# Side-chain replacements in an antibody Fv directed at a KTSC domain-containing protein

The target was a KTSC domain-containing protein from Borreliaceae. Its site combined one face of a helix with neighbouring loops and strands, and displayed both basic and acidic side chains.

Target sequence: METLTISNELSKISQVGYDSSVSELSVFFKDGRAYKYFKIEPRHFSVISKLIEDKRSVGKYLTENIFNKYDQEKL

Starting Fv: VH: QVQLVQSGAEVKKPGASVKVSCKASGYTFTDYFIHWVRQAPGQGLEWMGRINLDYGRTKYAPRLQDRVTMTRDTSTSTVYMELSSLRSEDTAVYYCARLEVKYENYWGQGTTVTVSS VL: DVVMTQSPLSLPVTLGQPASISCKSSQSVDDGDGDIPLNWFQQRPGQSPRRLIYWTDERDSGVPDRFSGSGSGTDFTLKISRVEAEDVGVYYCMQDIFNTATFGQGTRLEIK

Modelled complex:
Amino acid sequence: METLTISNELSKISQVGYDSSVSELSVFFKDGRAYKYFKIEPRHFSVISKLIEDKRSVGKYLTENIFNKYDQEKL
Amino acid sequence: QVQLVQSGAEVKKPGASVKVSCKASGYTFTDYFIHWVRQAPGQGLEWMGRINLDYGRTKYAPRLQDRVTMTRDTSTSTVYMELSSLRSEDTAVYYCARLEVKYENYWGQGTTVTVSS
Amino acid sequence: DVVMTQSPLSLPVTLGQPASISCKSSQSVDDGDGDIPLNWFQQRPGQSPRRLIYWTDERDSGVPDRFSGSGSGTDFTLKISRVEAEDVGVYYCMQDIFNTATFGQGTRLEIK
Repeated sequence: METLTISNELSKISQVGYDSSVSELSVFFKDGRAYKYFKIEPRHFSVISKLIEDKRSVGKYLTENIFNKYDQEKL
Repeated sequence: QVQLVQSGAEVKKPGASVKVSCKASGYTFTDYFIHWVRQAPGQGLEWMGRINLDYGRTKYAPRLQDRVTMTRDTSTSTVYMELSSLRSEDTAVYYCARLEVKYENYWGQGTTVTVSS
Repeated sequence: DVVMTQSPLSLPVTLGQPASISCKSSQSVDDGDGDIPLNWFQQRPGQSPRRLIYWTDERDSGVPDRFSGSGSGTDFTLKISRVEAEDVGVYYCMQDIFNTATFGQGTRLEIK
């Protein structure tokens, strides 16, 4: 699983991980919450990586494209 | 054009079940969740749950989880909501909706379910 | 469990005057980056609900600019700058977090 750290200290999200072998995205929050999302195409992780590099909102992207469009499992 | 077309009105007795259908057209059926929302006469909107149309995986409002079942038939692009052990307080208009955070929302026309003795 | 509480529940307004509706959530509703996915819906008599506002302050397609949303944390407001006859109906705040959706109890707007 490839993992990206959110360096923005104001973000409540600490890390995003992607397992390309099963197409699963993991989102880790600073307060200890963690969720896994199923059937996530690699392009979402590529966009998230770019957003992190550009210091842009990952949370807004996740809310619009992931959180309410794909099944989740609390980790 | 995206459309959600629901089945017709139902009259039921207490203790019975009702199954409402919602036929989707104008988009790729399996790409979106469908939510169910009901509204008792003179009351507000109550979220009942939603279904993933690809797998059929569901999430229900805790208040209803013991009585509601949502299913789908991908071959007919149709979603079903079944509510069992009906009570008079289940009298309501039942809506299916495709809800998105950023993109357009679509609602069915509503299905009136009346529960009376 | 997130609870959305609206006030007032009934709002009589004179045509052409402003209206303001409050919504309070029992929990913070942000996306994890401080952006707030709070929605406002309008339901005209005899019709299905229609979304007016998403992301707290973004107007949906075709929504007149007399409608505006604002808020932060747990407190949100829908404003209508000048009420028109077609604005009669019930207004709901709604938030969705992690595959769930929660509506406020509604505010019935009437022309007095």

Residues were numbered sequentially along each chain, not by an antibody convention. All structures and changes in binding were computed, and none was checked by experiment. Each mutant was built on and compared with the incumbent, the best design up to that point.

## Light-chain Phe98→Gly

Light-chain Phe98, in CDR-L3, rested against target Phe67, and glycine removed its side chain entirely. The mutant was predicted to bind far less tightly than the starting design. No reliable complex emerged, but the loss of aromatic packing and a more flexible loop were both plausible causes.

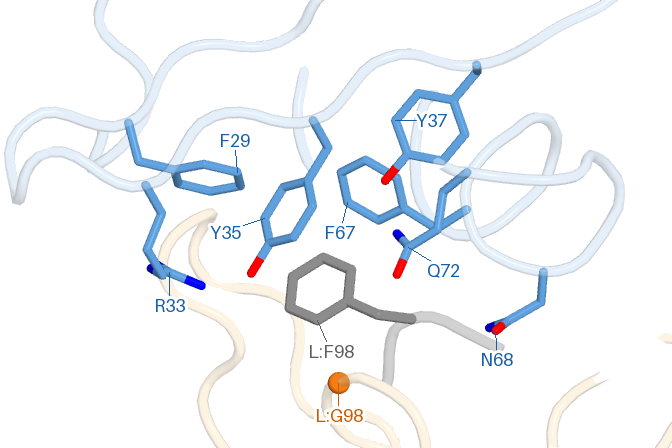
Light-chain Phe98→Gly overlaid on the incumbent's pose near target Tyr35, Phe67 and Asn68, with the old side chain in gray, the new residue in orange and the target in blue. Throughout, dashed lines are the polar contacts of just the one model drawn; the text goes by what most predictions agree on, which may be fewer bonds.

## Heavy-chain Phe33→Tyr + Asp54→Glu

Heavy-chain Phe33 (CDR-H1) lay against target Asn68, Lys69 and Tyr70, while heavy-chain Asp54 (CDR-H2) formed a salt bridge with target Lys39. Placed in the incumbent, the replacements shifted predicted binding very unfavorably. The mutant's position on the target was uncertain. The added hydroxyl or the longer acid may have disturbed a close fit, but their effects could not be separated.

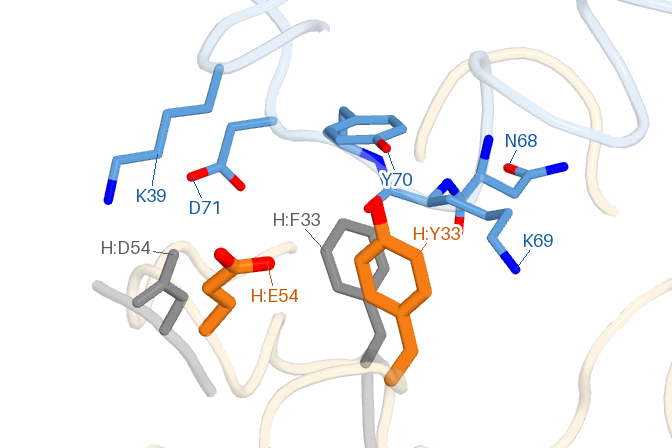
Heavy-chain Phe33→Tyr + Asp54→Glu overlaid on the incumbent's pose, with target Lys39 and Asn68 to Asp71.

## Light-chain Asp30→Thr

Light-chain Asp30, in CDR-L1, lay against target Lys12 and paired with its charge. Following replacement by threonine, the modelled complex was about equally stable, and the starting design was retained. Threonine only grazed the lysine. Light-chain Phe98 lost its packing with target Phe67, and light-chain Asn99 exchanged a hydrogen bond to target Asn68 for one to the backbone of target Tyr70. The salt bridge apparently contributed little, or its loss was offset.

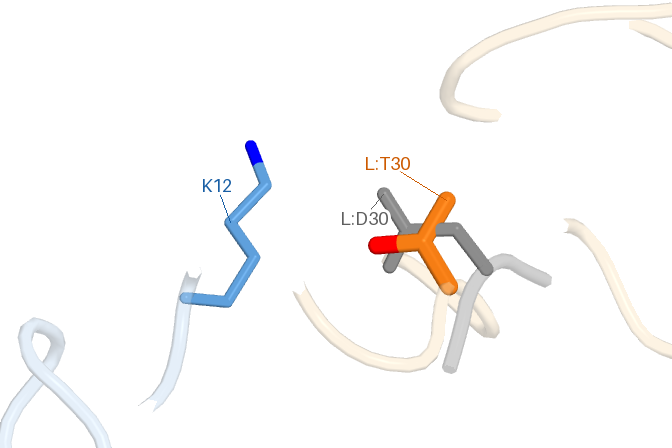
Light-chain Asp30→Thr beside target Lys12.

## Heavy-chain Tyr103→Glu + light-chain Asn99→Ala

Heavy-chain Tyr103 (CDR-H3) scarcely reached target Asn65. Light-chain Asn99 (CDR-L3) hydrogen-bonded to the backbone of target Phe67 and, through its own backbone, to target Asn68. In the prediction, the mutant looked like a better binder than the incumbent, and both replacements were carried forward.

The new glutamate formed a salt bridge with target Lys69, which already paired with heavy-chain Glu100. Alanine bonded to both target Phe67 and Asn68 through its backbone, suggesting that the asparagine side chain was dispensable. The added charge pair offered a reasonable explanation, although neither replacement was tested alone.

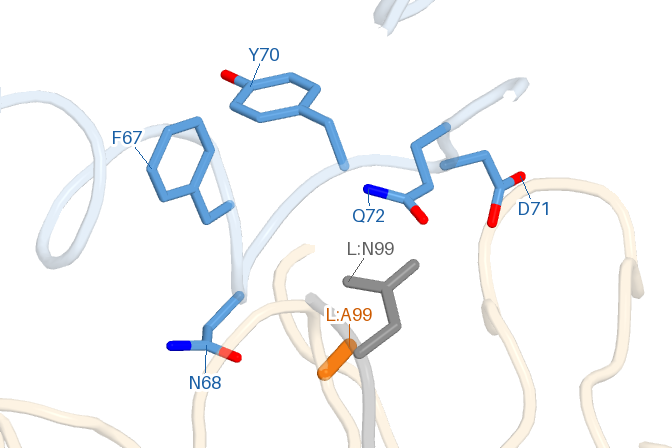
Light-chain Asn99→Ala with target Phe67, Asn68 and Tyr70.

## Heavy-chain Tyr32→Phe + light-chain Trp55→Tyr

Heavy-chain Tyr32 (CDR-H1) made marginal contact with target Lys69. Light-chain Trp55 (CDR-L2) covered Lys60, Thr63 and Glu64 of the target helix and hydrogen-bonded to that glutamate. The mutant was expected to bind much less tightly than the incumbent. Its contacts could not be assigned with confidence. Tyrosine may have been too small to stand in for the indole, though the hydroxyl removed from the heavy chain could also have mattered.

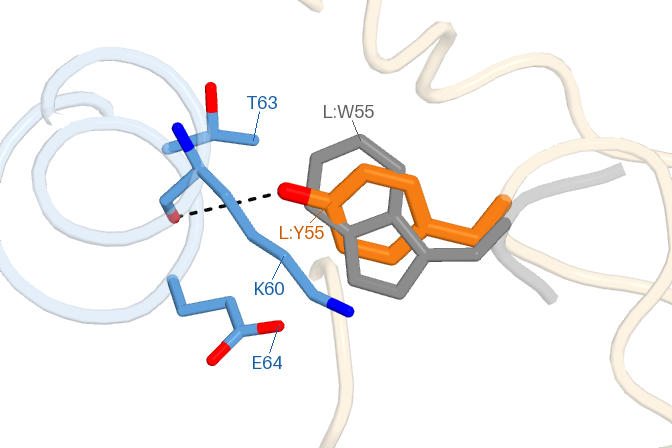
Light-chain Trp55→Tyr with target Lys60, Thr63 and Glu64.

## Light-chain Phe98→Leu

In the incumbent, light-chain Phe98 now touched target Tyr35 as well as Phe67, and its backbone bonded to target Asn68. Introducing leucine shifted computed binding unfavorably. Leucine kept only the contact with target Phe67, and light-chain Asp33 ceased to pack against target Ser57. Hydrophobicity alone thus seemed insufficient, probably because the larger ring was needed to span both aromatic residues of the target.

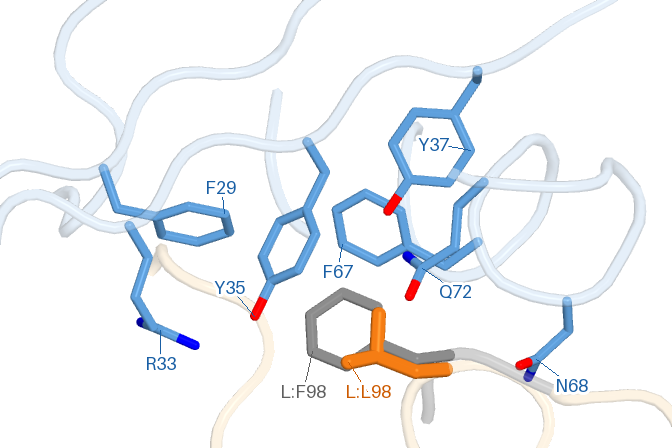
Light-chain Phe98→Leu among target Tyr35, Phe67, Asn68 and Gln72.

## Heavy-chain Arg57→Lys + light-chain Ala99→Ser

Heavy-chain Arg57 (CDR-H2) leaned on target Asp71, and the backbone of light-chain Ala99 bonded to target Phe67 and Asn68. Following the two replacements, the predicted complex was far less stable. It had no well-defined arrangement from which to read a cause. Since charge was conserved, the loss of the flat guanidinium group or the addition of a polar hydroxyl may have been responsible.

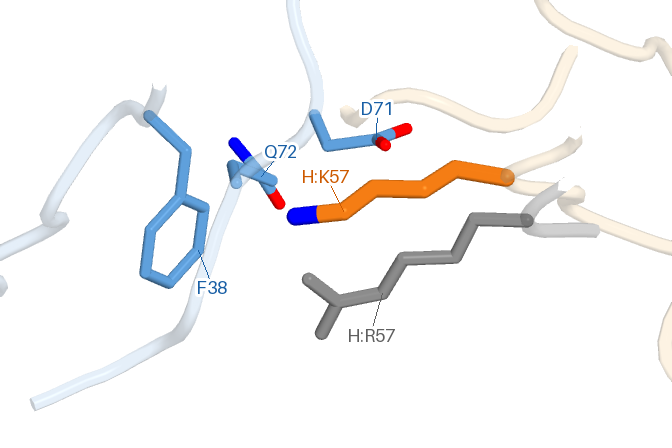
Heavy-chain Arg57→Lys overlaid on the incumbent's pose, near target Phe38, Asp71 and Gln72.

## Heavy-chain Phe33→Met + Arg57→Phe

These replacements removed the heavy-chain ring lying along target Asn68 to Tyr70 and the heavy-chain arginine adjoining target Asp71. As modelled, the mutant looked like a much worse binder than the incumbent, and it could not be placed reliably. Flexible methionine may have packed less well than a ring, and phenylalanine offered no positive charge to the target aspartate. Either could have accounted for the result.

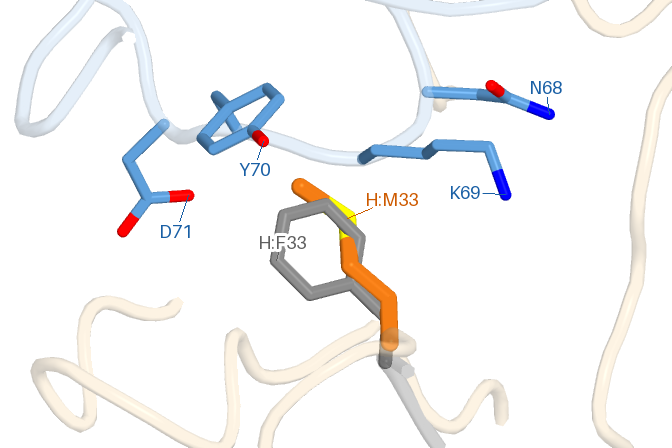
Heavy-chain Phe33→Met alongside target Asn68, Lys69, Tyr70 and Asp71.

## Heavy-chain Tyr32→Gln

Heavy-chain Tyr32, which only brushed target Lys69, was here replaced alone. The glutamine mutant was predicted to bind far less tightly than the incumbent. No dependable interface was obtained, and so slight an original contact did not explain the loss. The tyrosine may instead have supported the shape of the heavy-chain loops.

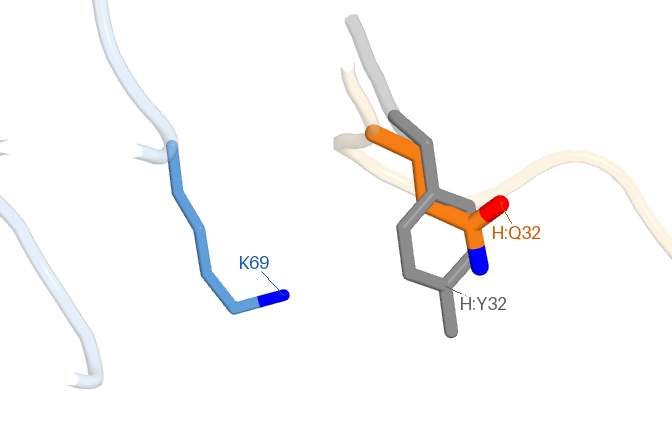
Heavy-chain Tyr32→Gln overlaid on the incumbent's pose, beside target Lys69.

## Heavy-chain Arg57→Ser + Glu100→Lys

Heavy-chain Arg57 contacted target Asp71, and heavy-chain Glu100 (CDR-H3) formed a salt bridge with target Lys69. Together the replacements shifted predicted binding sharply for the worse, leaving the binding geometry unresolved. A lysine facing the target lysine would probably have turned attraction into repulsion, although shortening the arginine could have contributed too.

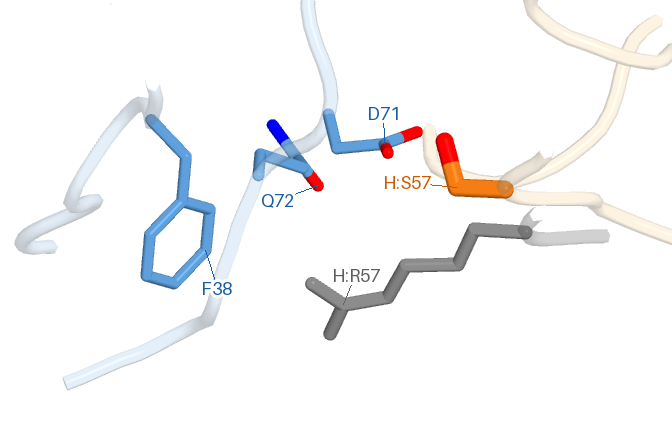
Heavy-chain Arg57→Ser overlaid on the incumbent's pose, near target Phe38, Asp71 and Gln72.

## Heavy-chain Val101→Lys + light-chain Trp55→Asp

Heavy-chain Val101 (CDR-H3) sat against target Thr63, Glu64 and Asn68, sharing the helix with light-chain Trp55, which covered target Lys60, Thr63 and Glu64. Following both replacements, the computed complex was much less stable and lacked a trustworthy pose. Two largely nonpolar side chains had become charged, which presumably sacrificed packing and made water harder to displace.

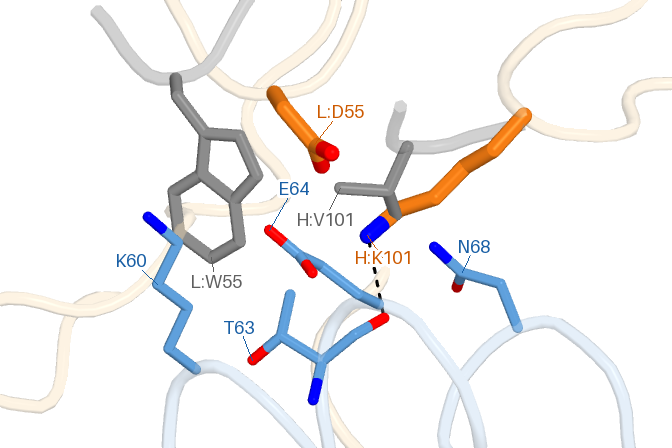
Heavy-chain Val101→Lys + light-chain Trp55→Asp with target Lys60, Thr63, Glu64 and Asn68.

## Heavy-chain Arg50→Lys

Heavy-chain Arg50, in CDR-H2, formed a salt bridge with target Asp71. The lysine mutant looked, in the prediction, like a far worse binder than the incumbent. Although its contacts remained undetermined, this single replacement suggested that positive charge was not enough. Arginine reaches farther and can donate paired hydrogen bonds to a carboxylate, a geometry that lysine cannot reproduce.

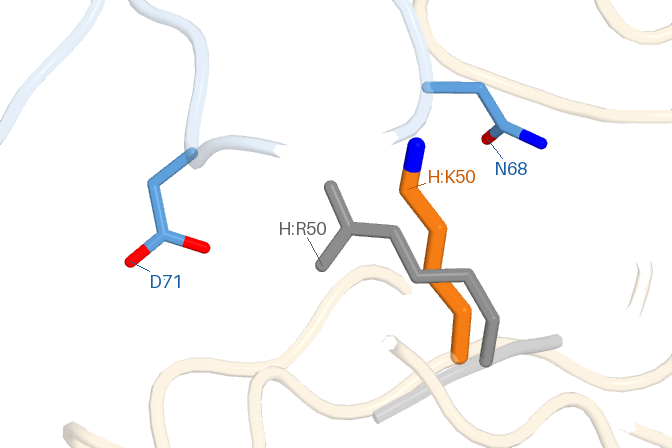
Heavy-chain Arg50→Lys near target Asn68 and Asp71.

## Light-chain Phe98→Leu + Thr100→Ser

Within CDR-L3, light-chain Phe98 engaged target Tyr35, Phe67 and Asn68, whereas light-chain Thr100 only skimmed target Asn68. The mutant was expected to bind less tightly than the incumbent. Serine made no persistent contact, leucine again kept only target Phe67, and light-chain Asp33 again lost its packing with target Ser57. The resemblance to the single leucine mutant implied that the missing ring was the main cost and that serine did not compensate.

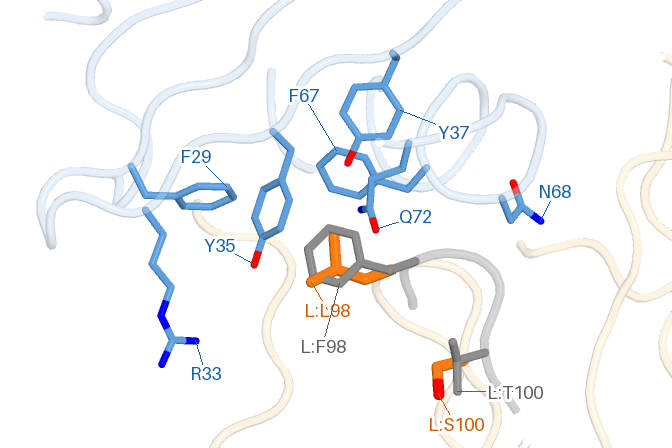
Light-chain Phe98→Leu + Thr100→Ser with target Tyr35, Phe67 and Asn68.

## Light-chain Asp33→Leu + Phe98→Met

Light-chain Asp33 (CDR-L1) hydrogen-bonded to target Ser11 and Ser57 and to the backbone of target Val58 and Gly59. Light-chain Phe98 lay against target Tyr35 and Phe67. Placed in the incumbent, the pair caused a large unfavorable shift in modelled binding, and no convincing complex was found. Aspartate suits the exposed backbone amides at the start of a helix, whereas a leucine side chain cannot bond to them. That loss probably compounded the removal of the ring, although their shares were unknown.

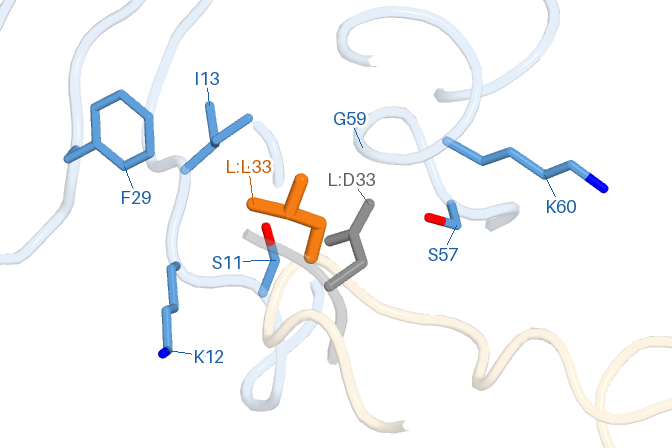
Light-chain Asp33→Leu among target Ser11, Lys12, Ser57 and Gly59.

## Heavy-chain Lys102→Ile

Heavy-chain Lys102, in CDR-H3, lay alongside target Glu64. Following replacement by isoleucine, the predicted complex was far less stable, with no secure orientation. The original packing alone hardly explained so large an effect. Lysine may have supplied useful charge near the glutamate, or the β-branched isoleucine may have distorted the loop.

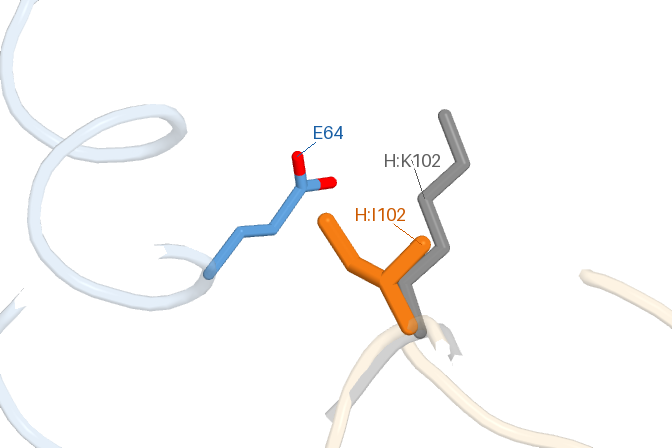
Heavy-chain Lys102→Ile overlaid on the incumbent's pose, beside target Glu64.

## Light-chain Asp96→Leu

Light-chain Asp96, in CDR-L3, hydrogen-bonded to target Asn68 through its backbone. As computed, the leucine mutant looked like a far better binder, and it became the incumbent.

Leucine packed against target Asn68 in place of that bond. Light-chain Ala99 also gained packing with target Asn68, as did heavy-chain Phe33 with target Asp71. The old carboxylate had no evident partner on the target, so a nonpolar side chain probably avoided the cost of burying a charge and let the target loop settle more closely.

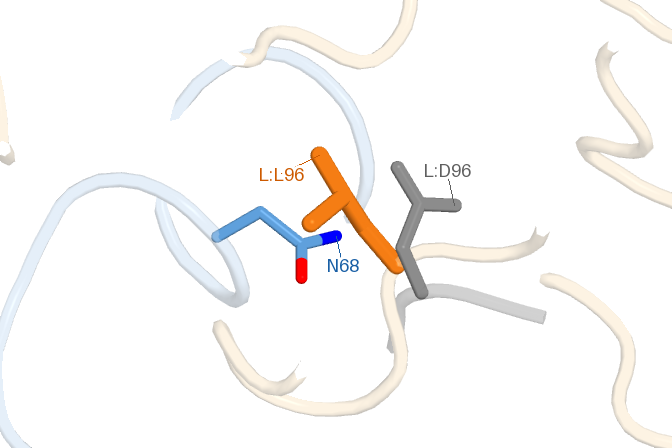
Light-chain Asp96→Leu beside target Asn68.

## Heavy-chain Leu53→Pro + light-chain Asp57→Ser

Neither heavy-chain Leu53 (CDR-H2) nor light-chain Asp57 (CDR-L2) made lasting contact with the target. The mutant was predicted to bind more tightly than the incumbent, and both replacements were kept. The new residues also stayed clear of the target, so contacts did not explain the gain. Proline might have stiffened its loop, or serine might have improved the local charge balance, but neither effect was isolated.

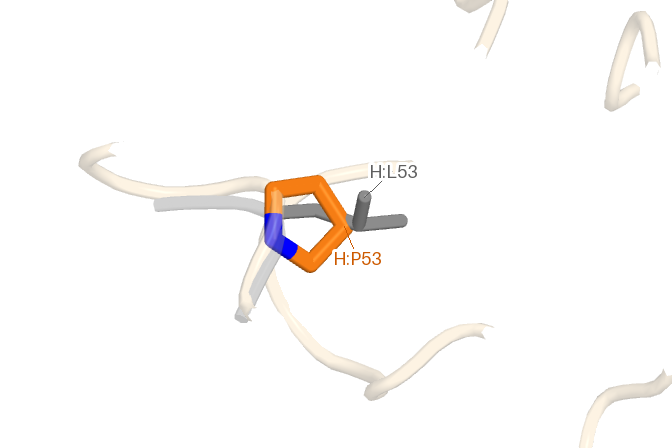
Heavy-chain Leu53→Pro, with no target residue near enough to be drawn.

## Heavy-chain Phe33→Tyr + light-chain Asp30→Ser

Heavy-chain Phe33 now lay along target Asn68 to Asp71, and light-chain Asp30 retained its salt bridge with target Lys12. Introduced into the incumbent, the replacements shifted predicted binding unfavorably and were not retained.

Serine touched target Lys12 without a charge pair. Tyrosine hydrogen-bonded to target Asp71 and to the backbone of target Tyr70 and Asp71, and heavy-chain Asn52 gained packing with that aspartate. However, target Asp71 lost its salt bridge with heavy-chain Arg50 and its hydrogen bond with heavy-chain Tyr55, while heavy-chain Val101 lost contact with target Glu64. Because threonine had earlier been tolerated at light-chain position 30, competition from the tyrosine hydroxyl seemed the likelier cause, though serine could not be excluded.

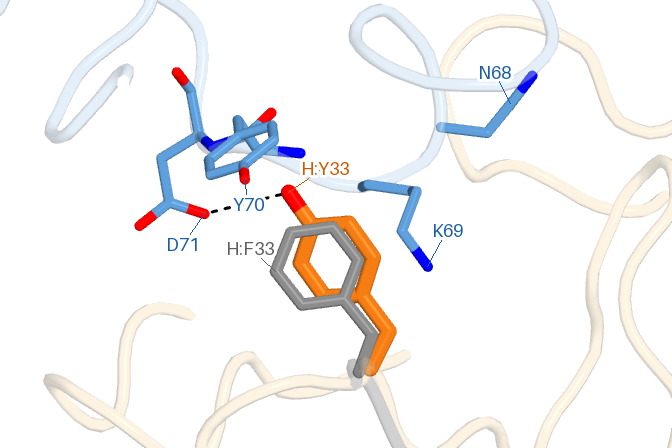
Heavy-chain Phe33→Tyr with target Asn68, Lys69, Tyr70 and Asp71.

## The final design and the preferences of the site

The best design carried heavy-chain Leu53→Pro + Tyr103→Glu and light-chain Asp57→Ser + Asp96→Leu + Asn99→Ala. It was predicted to bind far better than the starting Fv, and its interface was modelled with confidence.

Final Fv: VH: QVQLVQSGAEVKKPGASVKVSCKASGYTFTDYFIHWVRQAPGQGLEWMGRINPDYGRTKYAPRLQDRVTMTRDTSTSTVYMELSSLRSEDTAVYYCARLEVKEENYWGQGTTVTVSS VL: DVVMTQSPLSLPVTLGQPASISCKSSQSVDDGDGDIPLNWFQQRPGQSPRRLIYWTSERDSGVPDRFSGSGSGTDFTLKISRVEAEDVGVYYCMQLIFATATFGQGTRLEIK

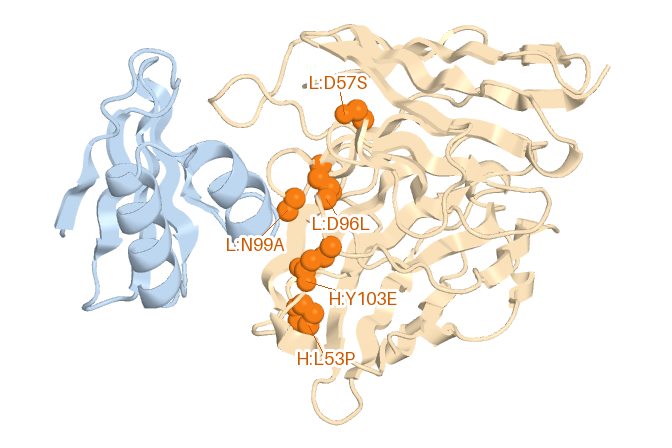
The final complex, with the target in pale blue, the Fv in pale orange and side chains differing from the start as orange spheres.

The predictions favored close packing around the target loop from Phe67 to Asp71, supplied by heavy-chain Phe33 and light-chain Leu96, Phe98 and Ala99. In the light chain, leucine was strongly preferred to aspartate at position 96, and an aromatic ring to smaller residues at position 98. Complementary charges surrounded this packing: heavy-chain Arg50 met target Asp71, heavy-chain Glu100 and Glu103 met target Lys69, and heavy-chain Asp54 met target Lys39.

Along the target helix, the favored designs kept light-chain Trp55 and heavy-chain Val101 and Lys102 for packing, with light-chain Asp33 accepting hydrogen bonds at its start. Of these, only the lysine was tested alone. Light-chain position 30 appeared more permissive.

The predictions argued against shrinking the aromatic side chains, placing charges at nonpolar contacts, facing a target lysine with another lysine, or adding hydrogen bonds at the expense of an established network. They also favored keeping heavy-chain Arg50 over the similar lysine, and heavy-chain Tyr32 despite its minimal contact with the target.